A phenylalanine sits in a surface loop of this target, a large aromatic side chain with small and polar neighbors and two lysines close by. How should a binder meet it? The target is the thiamine biosynthesis protein ThiS from Pseudoalteromonas, a small sulfur carrier, and the binder is a nanobody.

Target sequence: MNILINSQQHKVKESAFLADVLKDFSQSKNIKASFAVALNSQFVAKGNYATTVLNAGDKIDIMSPIAGG
Starting nanobody: QVQLVESGGGLVQAGGSLRLSCAASGSTSLIEIAGWYRQAPGKERELVAAIDFDDGILYYADSVKGRFTISRDNAKNTVYLQMNSLKPEDTAVYYCAALLYYSRRTYWGQGTQVTVSS

This is the structural model for those sequences.
Amino acid sequence: MNILINSQQHKVKESAFLADVLKDFSQSKNIKASFAVALNSQFVAKGNYATTVLNAGDKIDIMSPIAGG
Amino acid sequence: QVQLVESGGGLVQAGGSLRLSCAASGSTSLIEIAGWYRQAPGKERELVAAIDFDDGILYYADSVKGRFTISRDNAKNTVYLQMNSLKPEDTAVYYCAALLYYSRRTYWGQGTQVTVSS
């Protein structure tokens, strides 16, 4: 299924969890820090990443922290 | 539940600065994360900046890094967005938003208009 991550289309498994998408994003960007995440313009608590199931067409906004702000 | 009230929007020339305020009331001790979204006419609402209330870590969208600074005044239950080096593409309604620790719901303010003229 196709989802949007930071306005870019990504292909993921059907019924993927948000936590899995964030893990892949973290690894591809070599980022170990936590994220601020919105799903369809709603904040998602960190404790809910592992239980949030994604659907086709979902929009995910991922923001990584700024080091040395 | 919380109530959020934005202020500080207005008209400014490109290169100028504005400071937005978001005053929170109600169950403010339960806020896990708060931040700012913006929505330009005909576009989807986008997350601009956020602050994690547990560890104080700041987050920014790439389009505003180095120009916008989010901050918090714990004593006043207020979140600020300092917007510097403003560009016409920053023109939008800016919404304060918060997530409470036990909630799956984002709480929203009514929005404040920011208009950047060239």
């Amino acid at each position: 299924m196709n989802i949007l991550i930071n306005s870019q289309q990504h292909k993921v498994k059907e019924s993927a969890f948000l936590a899995d998408v964030l893990k892949d994003f973290s690894q591809s960007k070599n980022i170990k820090a936590s994220f601020a995440v919105a799903l369809n313009s709603q904040f998602v608590a960190k404790g809910n990443y592992a239980t949030t199931v994604l659907n086709a067409g979902d929009k995910i906004d991922i923001m990584s922290p700024i080091a040395g702000g | 539940q919380v109530q959020l009230v934005e202020s500080g929007g207005g008209l400014v020339q490109a290169g100028g600065s504005l400071r937005l305020s978001c005053a929170a009331s109600g169950s403010t001790s339960l806020i896990e994360i708060a931040g700012w979204y913006r929505q330009a006419p005909g576009k989807e609402r986008e997350l601009v900046a956020a602050i994690d209330f547990d560890d104080g870590i700041l987050y920014y969208a790439d389009s505003v890094k180095g120009r916008f600074t989010i901050s918090r005044d714990n004593a006043k239950n207020t979140v600020y967005l300092q917007m510097n080096s403003l560009k016409p593409e920053d023109t939008a309604v800016y919404y304060c938003a918060a997530l409470l620790y036990y909630s799956r719901r984002t709480y929203w303010g009514q929005g404040t208009q920011v208009t950047v003229s060239s």

Both chains are numbered sequentially as shown. The structures are computed models, and every verdict on binding comes from computed interface scores, not from experiment.

The phenylalanine is Phe43. In the starting model, the binder's Ile33, Tyr37, Leu47, Ala50, Ala97 and Leu99 all lie against it. Tyr59 covers a neighboring patch from Ala36 to Pro65, while Glu44 and Asp52 pair with the target's Lys59 and Lys46. Each round tests substitutions on the template, the best design so far; a variant predicted to bind better becomes the next template.

**Round 1: positions 29 and 105**

I'm tempted to drop serine 29 to phenylalanine with arginine 105 to isoleucine from the panel. Ser29, in CDR1, and Arg105, in CDR3, have no lasting contact with the target. Would dropping the pair mean missing a better binder?

Yes, keep it: the pair is predicted to bind better, and both substitutions enter the template. Phe29 still touches nothing on the target, and Ile105 only grazes Gln42. Elsewhere, Trp108 gains Ser41 while Ala50 loses Phe43. These contacts don't explain the gain, and the pair can't be separated.

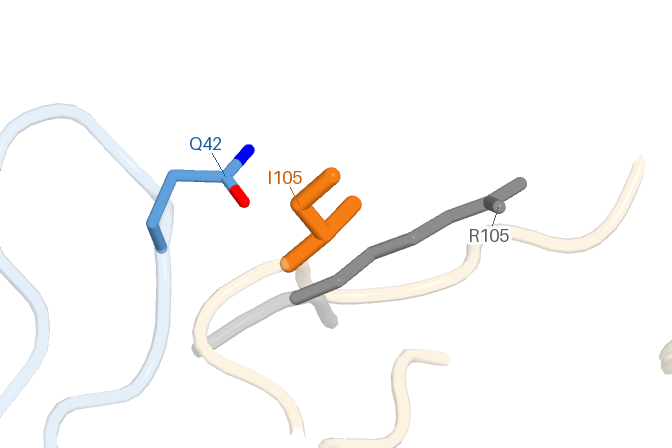
Arginine 105 to isoleucine in close-up, with the old side chain gray, the new one orange and the target's Gln42 blue. The close-ups each come from a single predicted structure, whose polar contacts are dashed; some don't hold up in repeat predictions, and the text doesn't count them.

**Round 2: positions 32 and 34**

Two CDR1 residues change together: glutamate 32 to glutamine, and alanine 34 to glutamine. Glu32 lightly touches the target's Ala45, and Ala34 lightly touches Phe43. Where does the variant land relative to the template?

Above it, by prediction, so both glutamines are carried forward. Gln32 keeps its light touch on Ala45, and Gln34 has no steady contact. Around them, Tyr37 reaches Ala38, Glu44 rests against Lys59, and Ala50 regains Phe43. Perhaps an uncharged side chain sits more easily beside apolar Ala45 than glutamate does, though the two substitutions are untested apart.

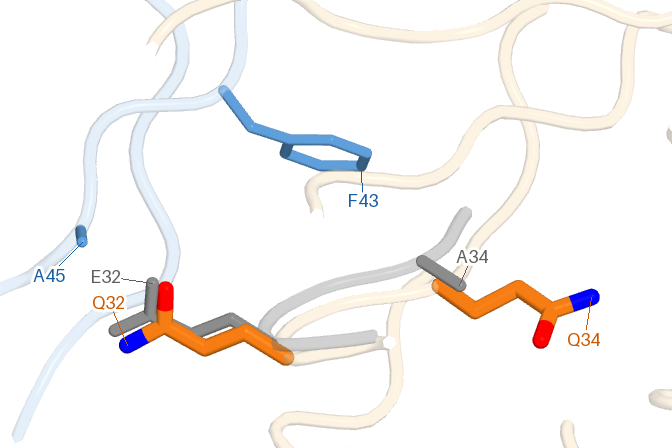
Glutamate 32 to glutamine and alanine 34 to glutamine, with the target's Phe43 and Ala45.

**Round 3: positions 50 and 59**

Now CDR2 takes alanine 50 to leucine and tyrosine 59 to tryptophan. Ala50 lies against Phe43. Tyr59 hydrogen-bonds to Ser34 and covers Ser34, Phe35, Ala36, Met63, Ser64 and Pro65. Is this variant a stronger or weaker binder than the template?

Much weaker, the model predicts, and the template stays as it was. The variant finds no reliable placement on the target, so there are no new contacts to read. Both newcomers are larger, and the likely trouble is bulk where the surfaces already meet closely. Which one does more harm is unknown.

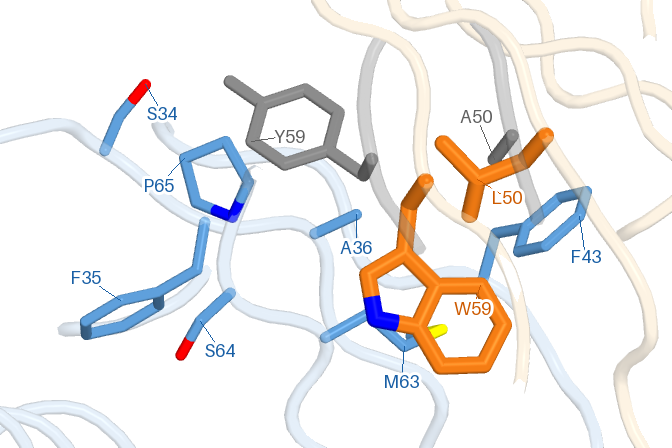
Alanine 50 to leucine and tyrosine 59 to tryptophan, with target residues including Phe43, Ala36, Met63 and Pro65.

**Round 4: positions 57 and 58**

Isoleucine 57 to leucine and leucine 58 to isoleucine trade one branched side chain for another in CDR2. Ile57 rests on the target's Pro65, which Leu58 touches only lightly. I'm tempted to drop this pair from the panel. Would that mean missing a better binder?

No, drop it; predicted binding declines, and the template is unchanged. Leu57 makes only light contact with Ser34 and Pro65, while Ile58 pairs backbone to backbone with Ile66. Leu47 gains a backbone hydrogen bond to Asp61, but Tyr59 loses its contact with Ser34, and Lys65 its hydrogen bond to Ser64. The looser fit of Leu57 on Pro65 may be part of the cost.

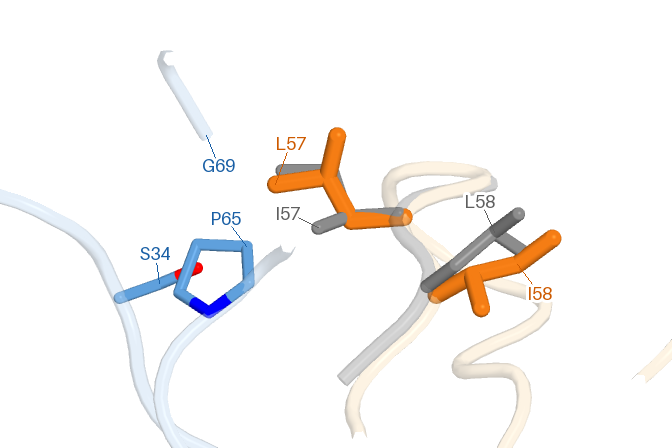
Isoleucine 57 to leucine and leucine 58 to isoleucine, with the target's Ser34, Pro65 and Gly69.

**Round 5: positions 99 and 104**

In CDR3, Leu99 lies on Phe43 and Ala45, and Arg104 hydrogen-bonds to Asn48 and rests against it. Where does the variant with leucine 99 to threonine and arginine 104 to methionine land relative to the template?

Far below it, by prediction, so neither substitution is kept. The model can't place this variant with any confidence. Threonine offers less apolar surface to Phe43, and methionine can't replace arginine's hydrogen bond to Asn48. Either loss could contribute.

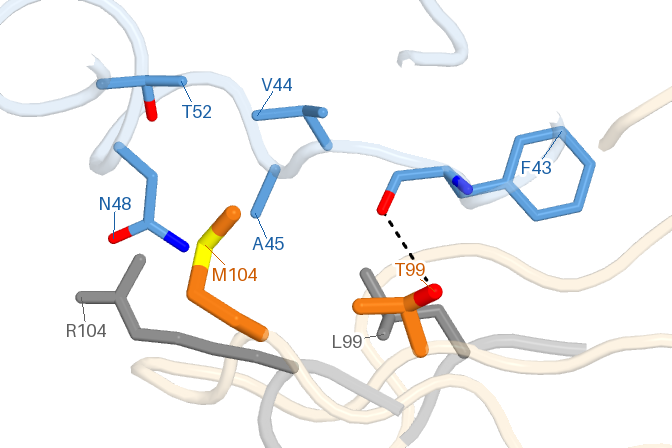
Leucine 99 to threonine and arginine 104 to methionine, with target residues including Phe43, Ala45 and Asn48.

**Round 6: positions 50 and 104**

Alanine 50 to serine adds a hydroxyl beside Phe43. Arginine 104 to tyrosine replaces the partner of Asn48 with an aromatic residue. Is this variant a stronger or weaker binder than the template?

Weaker, and by a wide margin in the prediction; the template stands. Again no dependable pose emerges, so the new contacts are unknown. Serine is barely larger than alanine but more polar, which may suit Phe43 less well, and tyrosine lacks arginine's charge. The round can't say which matters more.

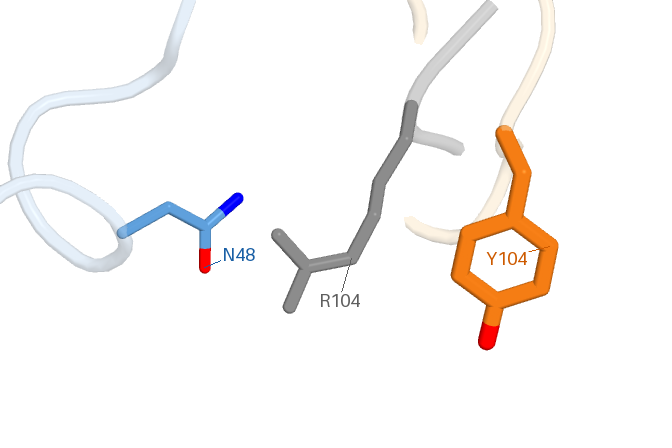
Arginine 104 to tyrosine, laid onto the earlier design's pose, with the target's Asn48.

**Round 7: positions 59 and 97**

Tyrosine 59 to phenylalanine removes just a hydroxyl, the group that hydrogen-bonds to Ser34. Alanine 97 to methionine enlarges a CDR3 side chain that lightly touches Phe43. I'm tempted to drop the pair from the panel. Would that mean missing a better binder?

No, drop it; binding is predicted to decline, and the template keeps Tyr59 and Ala97. Phe59 still covers the same six target residues but has no hydrogen bond to Ser34, and Met97 sits more firmly on Phe43. Tyr37 gains a hydrogen bond to Asp61 and Glu44 a salt bridge with Lys59, yet Tyr37 leaves Phe43 and Lys65 loses its hydrogen bond to Ser64. The missing hydroxyl is a plausible cause, though methionine may share the blame.

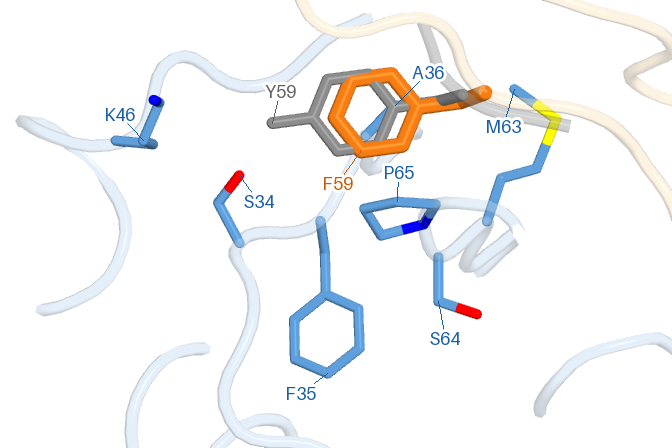
Tyrosine 59 to phenylalanine, with target residues including Ser34, Ala36, Lys46, Met63 and Pro65.

**Round 8: positions 32 and 105**

Glutamine 32 to glutamate brings back the starting residue beside Ala45, while isoleucine 105 to proline changes a residue that only brushes Gln42. Where does this variant land relative to the template?

Well below it, the model predicts, and Gln32 and Ile105 remain. Glu32 and Pro105 make the same light touches as the residues they replace. The visible losses are elsewhere: Arg104 gives up Asn48 entirely, and Tyr59 gives up its contact with Ser34. Proline's rigid ring may disturb its neighbor Arg104, but the returning negative charge could also contribute.

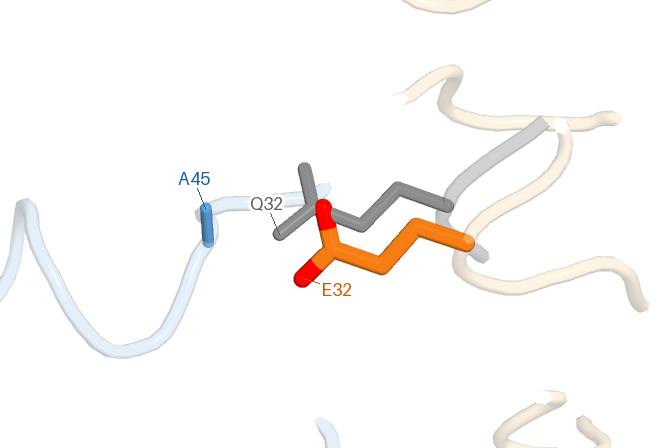
Glutamine 32 to glutamate, with the target's Ala45.

**Round 9: positions 52 and 99**

Asp52, in CDR2, forms a salt bridge with the target's Lys46, and Leu99 lies on Phe43 and Ala45. With aspartate 52 to asparagine and leucine 99 to valine, is the variant a stronger or weaker binder than the template?

Much weaker, by prediction, so both original residues stay. No trustworthy arrangement at the site remains to be described. Asparagine is close to aspartate in size but has no charge, so it can't form a salt bridge with Lys46. Valine is also smaller than leucine, and the two effects can't be divided.

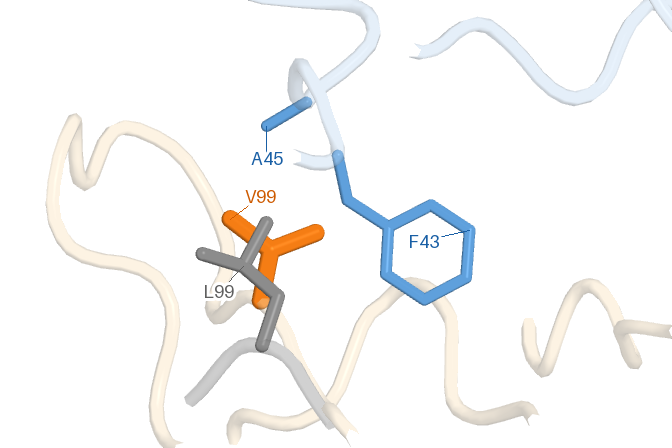
Leucine 99 to valine, with the target's Phe43 and Ala45.

**Round 10: positions 104 and 106**

Two CDR3 residues change: arginine 104 to threonine and threonine 106 to leucine. Arg104 holds Asn48. Thr106 hydrogen-bonds to Gln42, partly through its own backbone, and its side chain bonds to the backbone of Phe43. I'm tempted to drop this variant. Would that mean missing a better binder?

No, drop it; a steep fall in binding is predicted, and the template is untouched. The model gives no firm placement for the altered loop. Leucine's side chain can't hydrogen-bond, so it can't replace threonine's link to the Phe43 backbone. The loss of Arg104 may matter as much.

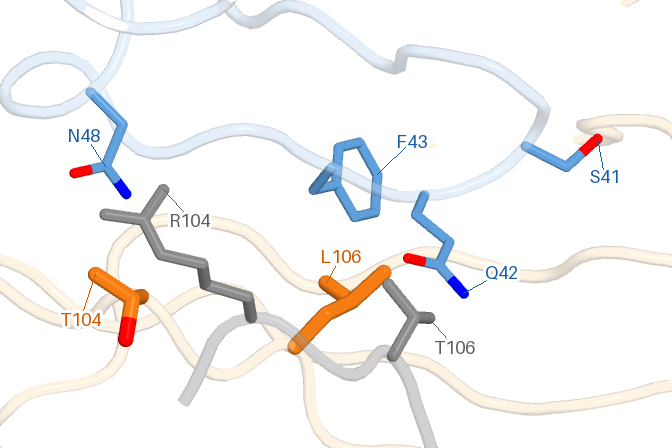
Arginine 104 to threonine and threonine 106 to leucine, with the target's Ser41, Gln42, Phe43 and Asn48.

**Round 11: positions 55 and 59**

Aspartate 55 to glutamate lengthens a CDR2 acid that forms a salt bridge with Lys46. Tyrosine 59 to glycine strips away the side chain covering the patch from Ser34 to Pro65. Where does the variant land relative to the template?

Far below it, in the prediction, and neither substitution is adopted. Glu55 hydrogen-bonds to Ser34 instead of pairing with Lys46, and Gly59 only skims Met63, Ser64 and Pro65. Leu47 and Leu58 pick up contacts with Ala38, Ser34 and Phe35, but Asp52 loses Lys46 and Ile57 loses Pro65. Glycine has no side chain to cover the patch, which is probably a large part of the cost.

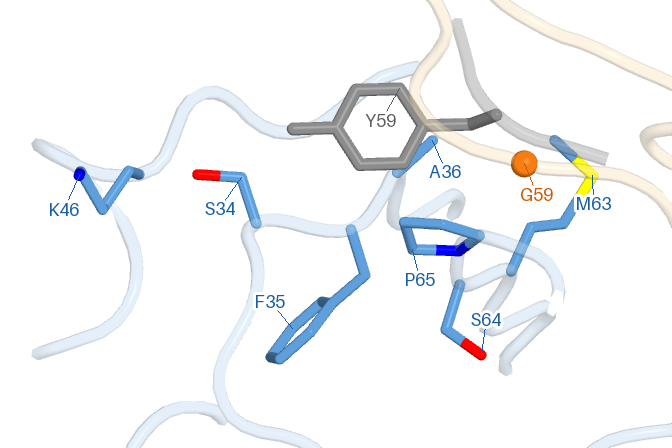
Tyrosine 59 to glycine, with target residues including Ser34, Ala36, Lys46, Met63 and Pro65.

**Round 12: positions 59 and 104**

Tyrosine 59 to phenylalanine returns, now beside arginine 104 to isoleucine. At stake are Tyr59's hydrogen bond to Ser34 and Arg104's to Asn48. Is this variant a stronger or weaker binder than the template?

Weaker by far, the model predicts, so Tyr59 and Arg104 stay. This time the binder has no settled position on the target. Both substitutions remove a polar group that bonds to the target, and isoleucine can't restore the link to Asn48. How the damage divides is unclear.

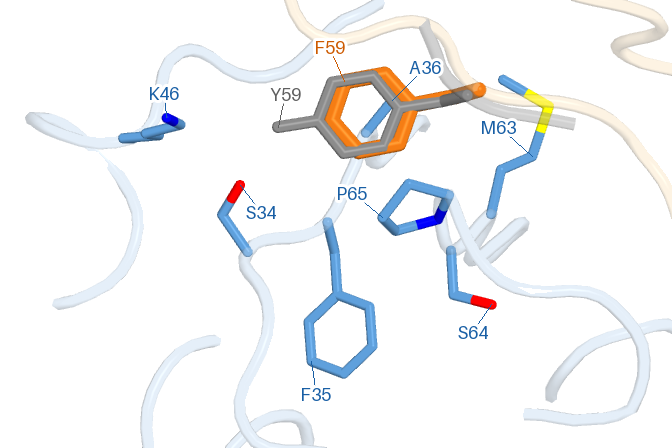
Tyrosine 59 to phenylalanine, with target residues including Ser34, Phe35, Lys46, Met63 and Ser64.

**Round 13: positions 59 and 104**

The same two positions now take tyrosine 59 to alanine and arginine 104 to lysine. Alanine is far smaller than tyrosine, while lysine keeps arginine's positive charge near Asn48. I'm tempted to drop the pair. Would that mean missing a better binder?

No, drop it; binding is predicted to decline, and the template holds. Ala59 reaches only Met63 and Ser64, and Lys104 lightly touches Gln42 and Asn48 without the hydrogen bond. Glu44 gains a salt bridge with Lys59, but Tyr37 loses Ala38. Alanine is probably too small to cover the patch, and charge alone doesn't restore what Arg104 does.

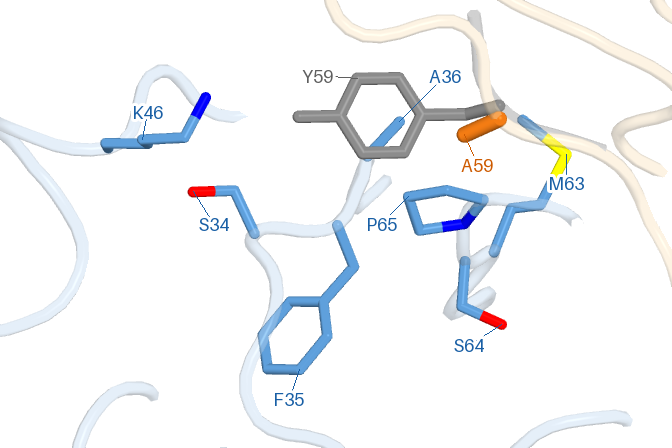
Tyrosine 59 to alanine, with target residues including Ser34, Phe35, Ala36, Met63 and Pro65.

**Round 14: positions 97 and 106**

Alanine 97 to leucine enlarges the CDR3 residue that lightly touches Phe43. Threonine 106 to glutamine replaces a side chain bonded to the Phe43 backbone with a longer one. Where does this variant land relative to the template?

Above it, by prediction, and both substitutions join the template. Leu97 sits firmly on Phe43. Gln106's side chain hydrogen-bonds to the backbones of Ser41 and Phe43 and rests against Gln42. Tyr37 now bonds to Asp61 and Glu44 forms a salt bridge with Lys59, though Tyr37 leaves Phe43 and Arg45 loses a backbone bond to Lys59. Added apolar surface and a longer polar reach both fit the gain, but it belongs to the pair.

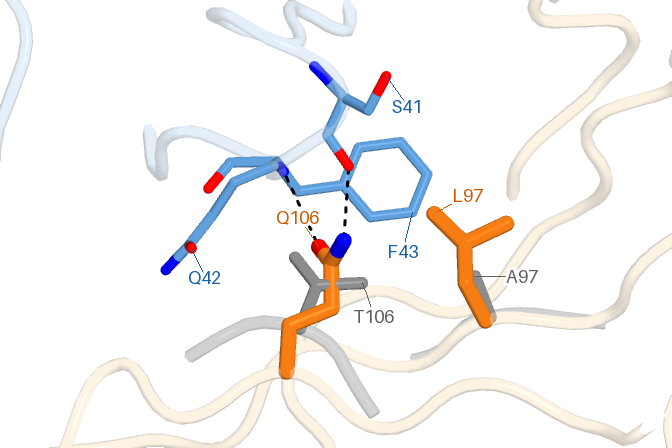
Alanine 97 to leucine and threonine 106 to glutamine, with the target's Ser41, Gln42 and Phe43.

**Round 15: positions 50 and 58**

Alanine 50 to glutamate puts a negative charge beside Phe43, and leucine 58 to isoleucine alters a light contact with Pro65. Is the variant a stronger or weaker binder than the template?

Much weaker, in the model's prediction, so Ala50 and Leu58 remain. The predicted complex is too uncertain to show what either new residue touches. Glutamate is both larger than alanine and charged, a poor match for an aromatic surface, and is the likelier problem, though the round doesn't isolate it.

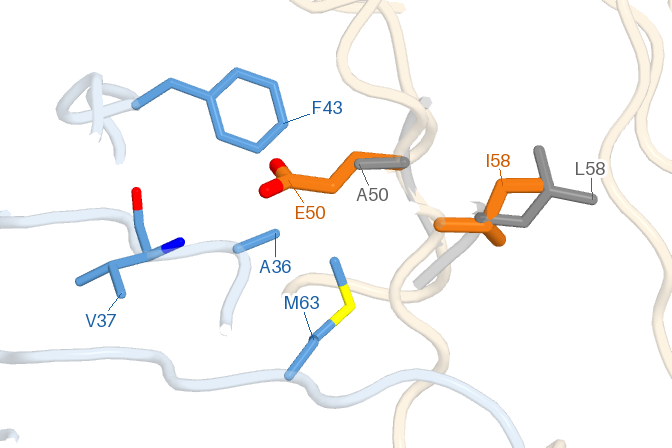
Alanine 50 to glutamate and leucine 58 to isoleucine, laid onto the earlier design's pose, with the target's Ala36, Val37, Phe43 and Met63.

**Round 16: positions 102 and 106**

Tyrosine 102 to glycine changes a CDR3 residue with no steady target contact. Glutamine 106 to asparagine shortens the side chain that bonds to the backbones of Ser41 and Phe43. I'm tempted to drop this pair. Would that mean missing a better binder?

No, drop it; the prediction is a decline, and Tyr102 and Gln106 stay. Gly102 touches nothing, while Asn106 keeps its bond to Phe43 but loses the one to Ser41. Leu99 gains Val44 and Ala45, yet Tyr59 loses a hydrogen bond to Lys46, and Tyr60 and Lys65 lose theirs to Ser64. Asparagine's shorter reach is a reasonable partial explanation.

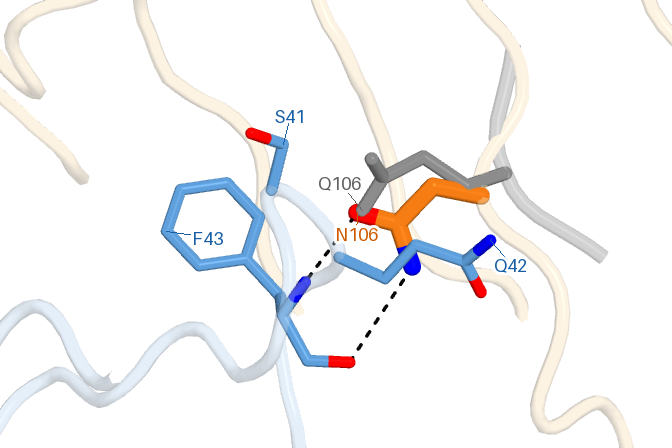
Glutamine 106 to asparagine, with the target's Ser41, Gln42 and Phe43.

**Round 17: positions 57 and 99**

Isoleucine 57 to asparagine puts a polar side chain on Pro65, and leucine 99 to phenylalanine sets a larger, aromatic one against Phe43. Where does the variant land relative to the template?

Far below it, by prediction, and the template doesn't change. Both new residues keep their predecessors' contacts, so the direct contacts don't explain the fall. Around them, Tyr37 loses Ala38, Ala50 loses Phe43 and Asp52 loses Lys46, while Arg45 regains a backbone bond to Lys59. Phenylalanine's extra bulk may push neighbors out of place.

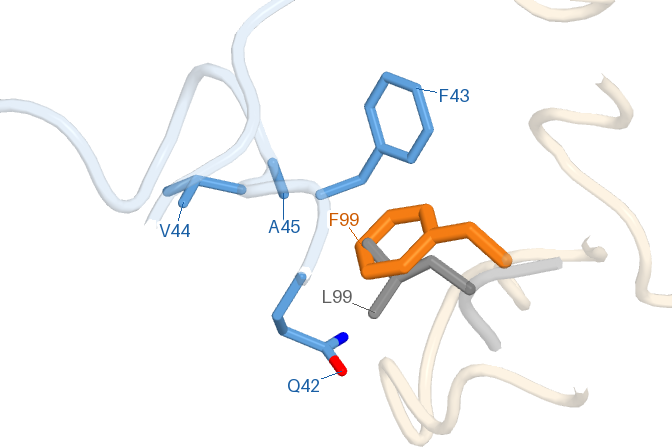
Leucine 99 to phenylalanine, with the target's Gln42, Phe43, Val44 and Ala45.

**Round 18: positions 55 and 97**

Aspartate 55 to serine removes the acid paired with Lys46, and leucine 97 to alanine restores the small starting residue beside Phe43. Is this variant a stronger or weaker binder than the template?

Weaker, the model predicts, so Asp55 and Leu97 are retained. Ser55 has no steady contact, and Ala97 only brushes Phe43. Tyr37 regains Phe43 and bonds to the Ser41 backbone, but loses Asp61; the salt bridges from Glu44 to Lys59 and Asp52 to Lys46 also vanish. Lost charge pairing and lost apolar contact both fit the decline.

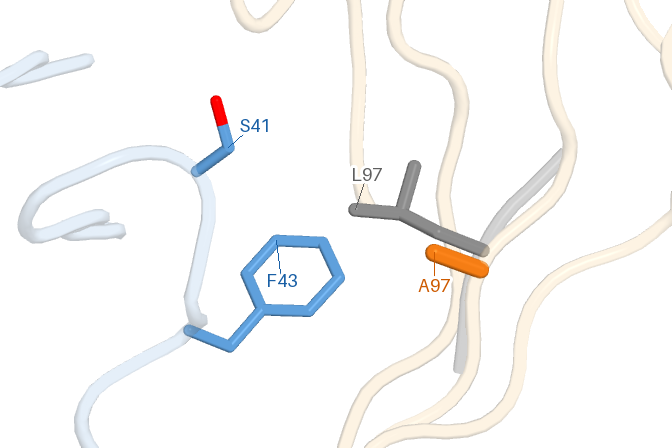
Leucine 97 to alanine, with the target's Ser41 and Phe43.

**What this target wants**

The best design is the template set in round 14. It carries phenylalanine 29, glutamine 32, glutamine 34, leucine 97, isoleucine 105 and glutamine 106, and is predicted to bind far better than the start.

Final nanobody: QVQLVESGGGLVQAGGSLRLSCAASGSTFLIQIQGWYRQAPGKERELVAAIDFDDGILYYADSVKGRFTISRDNAKNTVYLQMNSLKPEDTAVYYCLALLYYSRIQYWGQGTQVTVSS

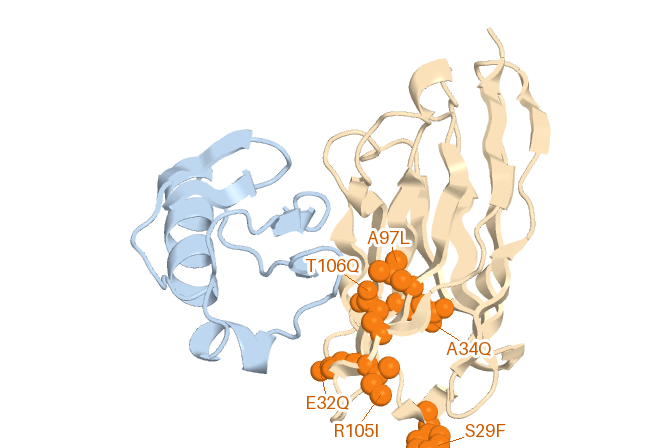
The whole final complex, target pale blue and binder pale orange, with the side chains that differ from the start as orange spheres.

The predictions favor an apolar cradle around Phe43. Leucine suits position 99, where threonine, valine and phenylalanine all came with steep predicted losses. Leucine also looks good at 97, though its gain arrived alongside glutamine 106. Position 50 seems to want alanine: leucine, serine and glutamate each appeared in much weaker predicted binders.

Beside this cradle, tyrosine 59 offers both an aromatic face and a hydroxyl. Tryptophan, phenylalanine, alanine and glycine all accompanied predicted declines. Isoleucine 57 on Pro65 is also best left alone.

Lys46 and Lys59 call for acids. Aspartates 52 and 55 face Lys46, and glutamate 44, never varied here, faces Lys59. Neutral replacements at 52 and 55, and even a longer acid at 55, came with predicted losses.

In CDR3, arginine 104 reaches Asn48, and no replacement tried there kept pace, lysine included. Position 106 favors a side chain that can hydrogen-bond to the loop's backbone, with glutamine ahead of threonine, asparagine and leucine in the variants tried.

What to avoid, then, is extra bulk or charge at position 50, trimming at 59 or 99, and loss of the polar partners at 104 and 106. Most of these substitutions were tested in pairs, so each lesson is a strong hint about a position, not a measured effect of one residue.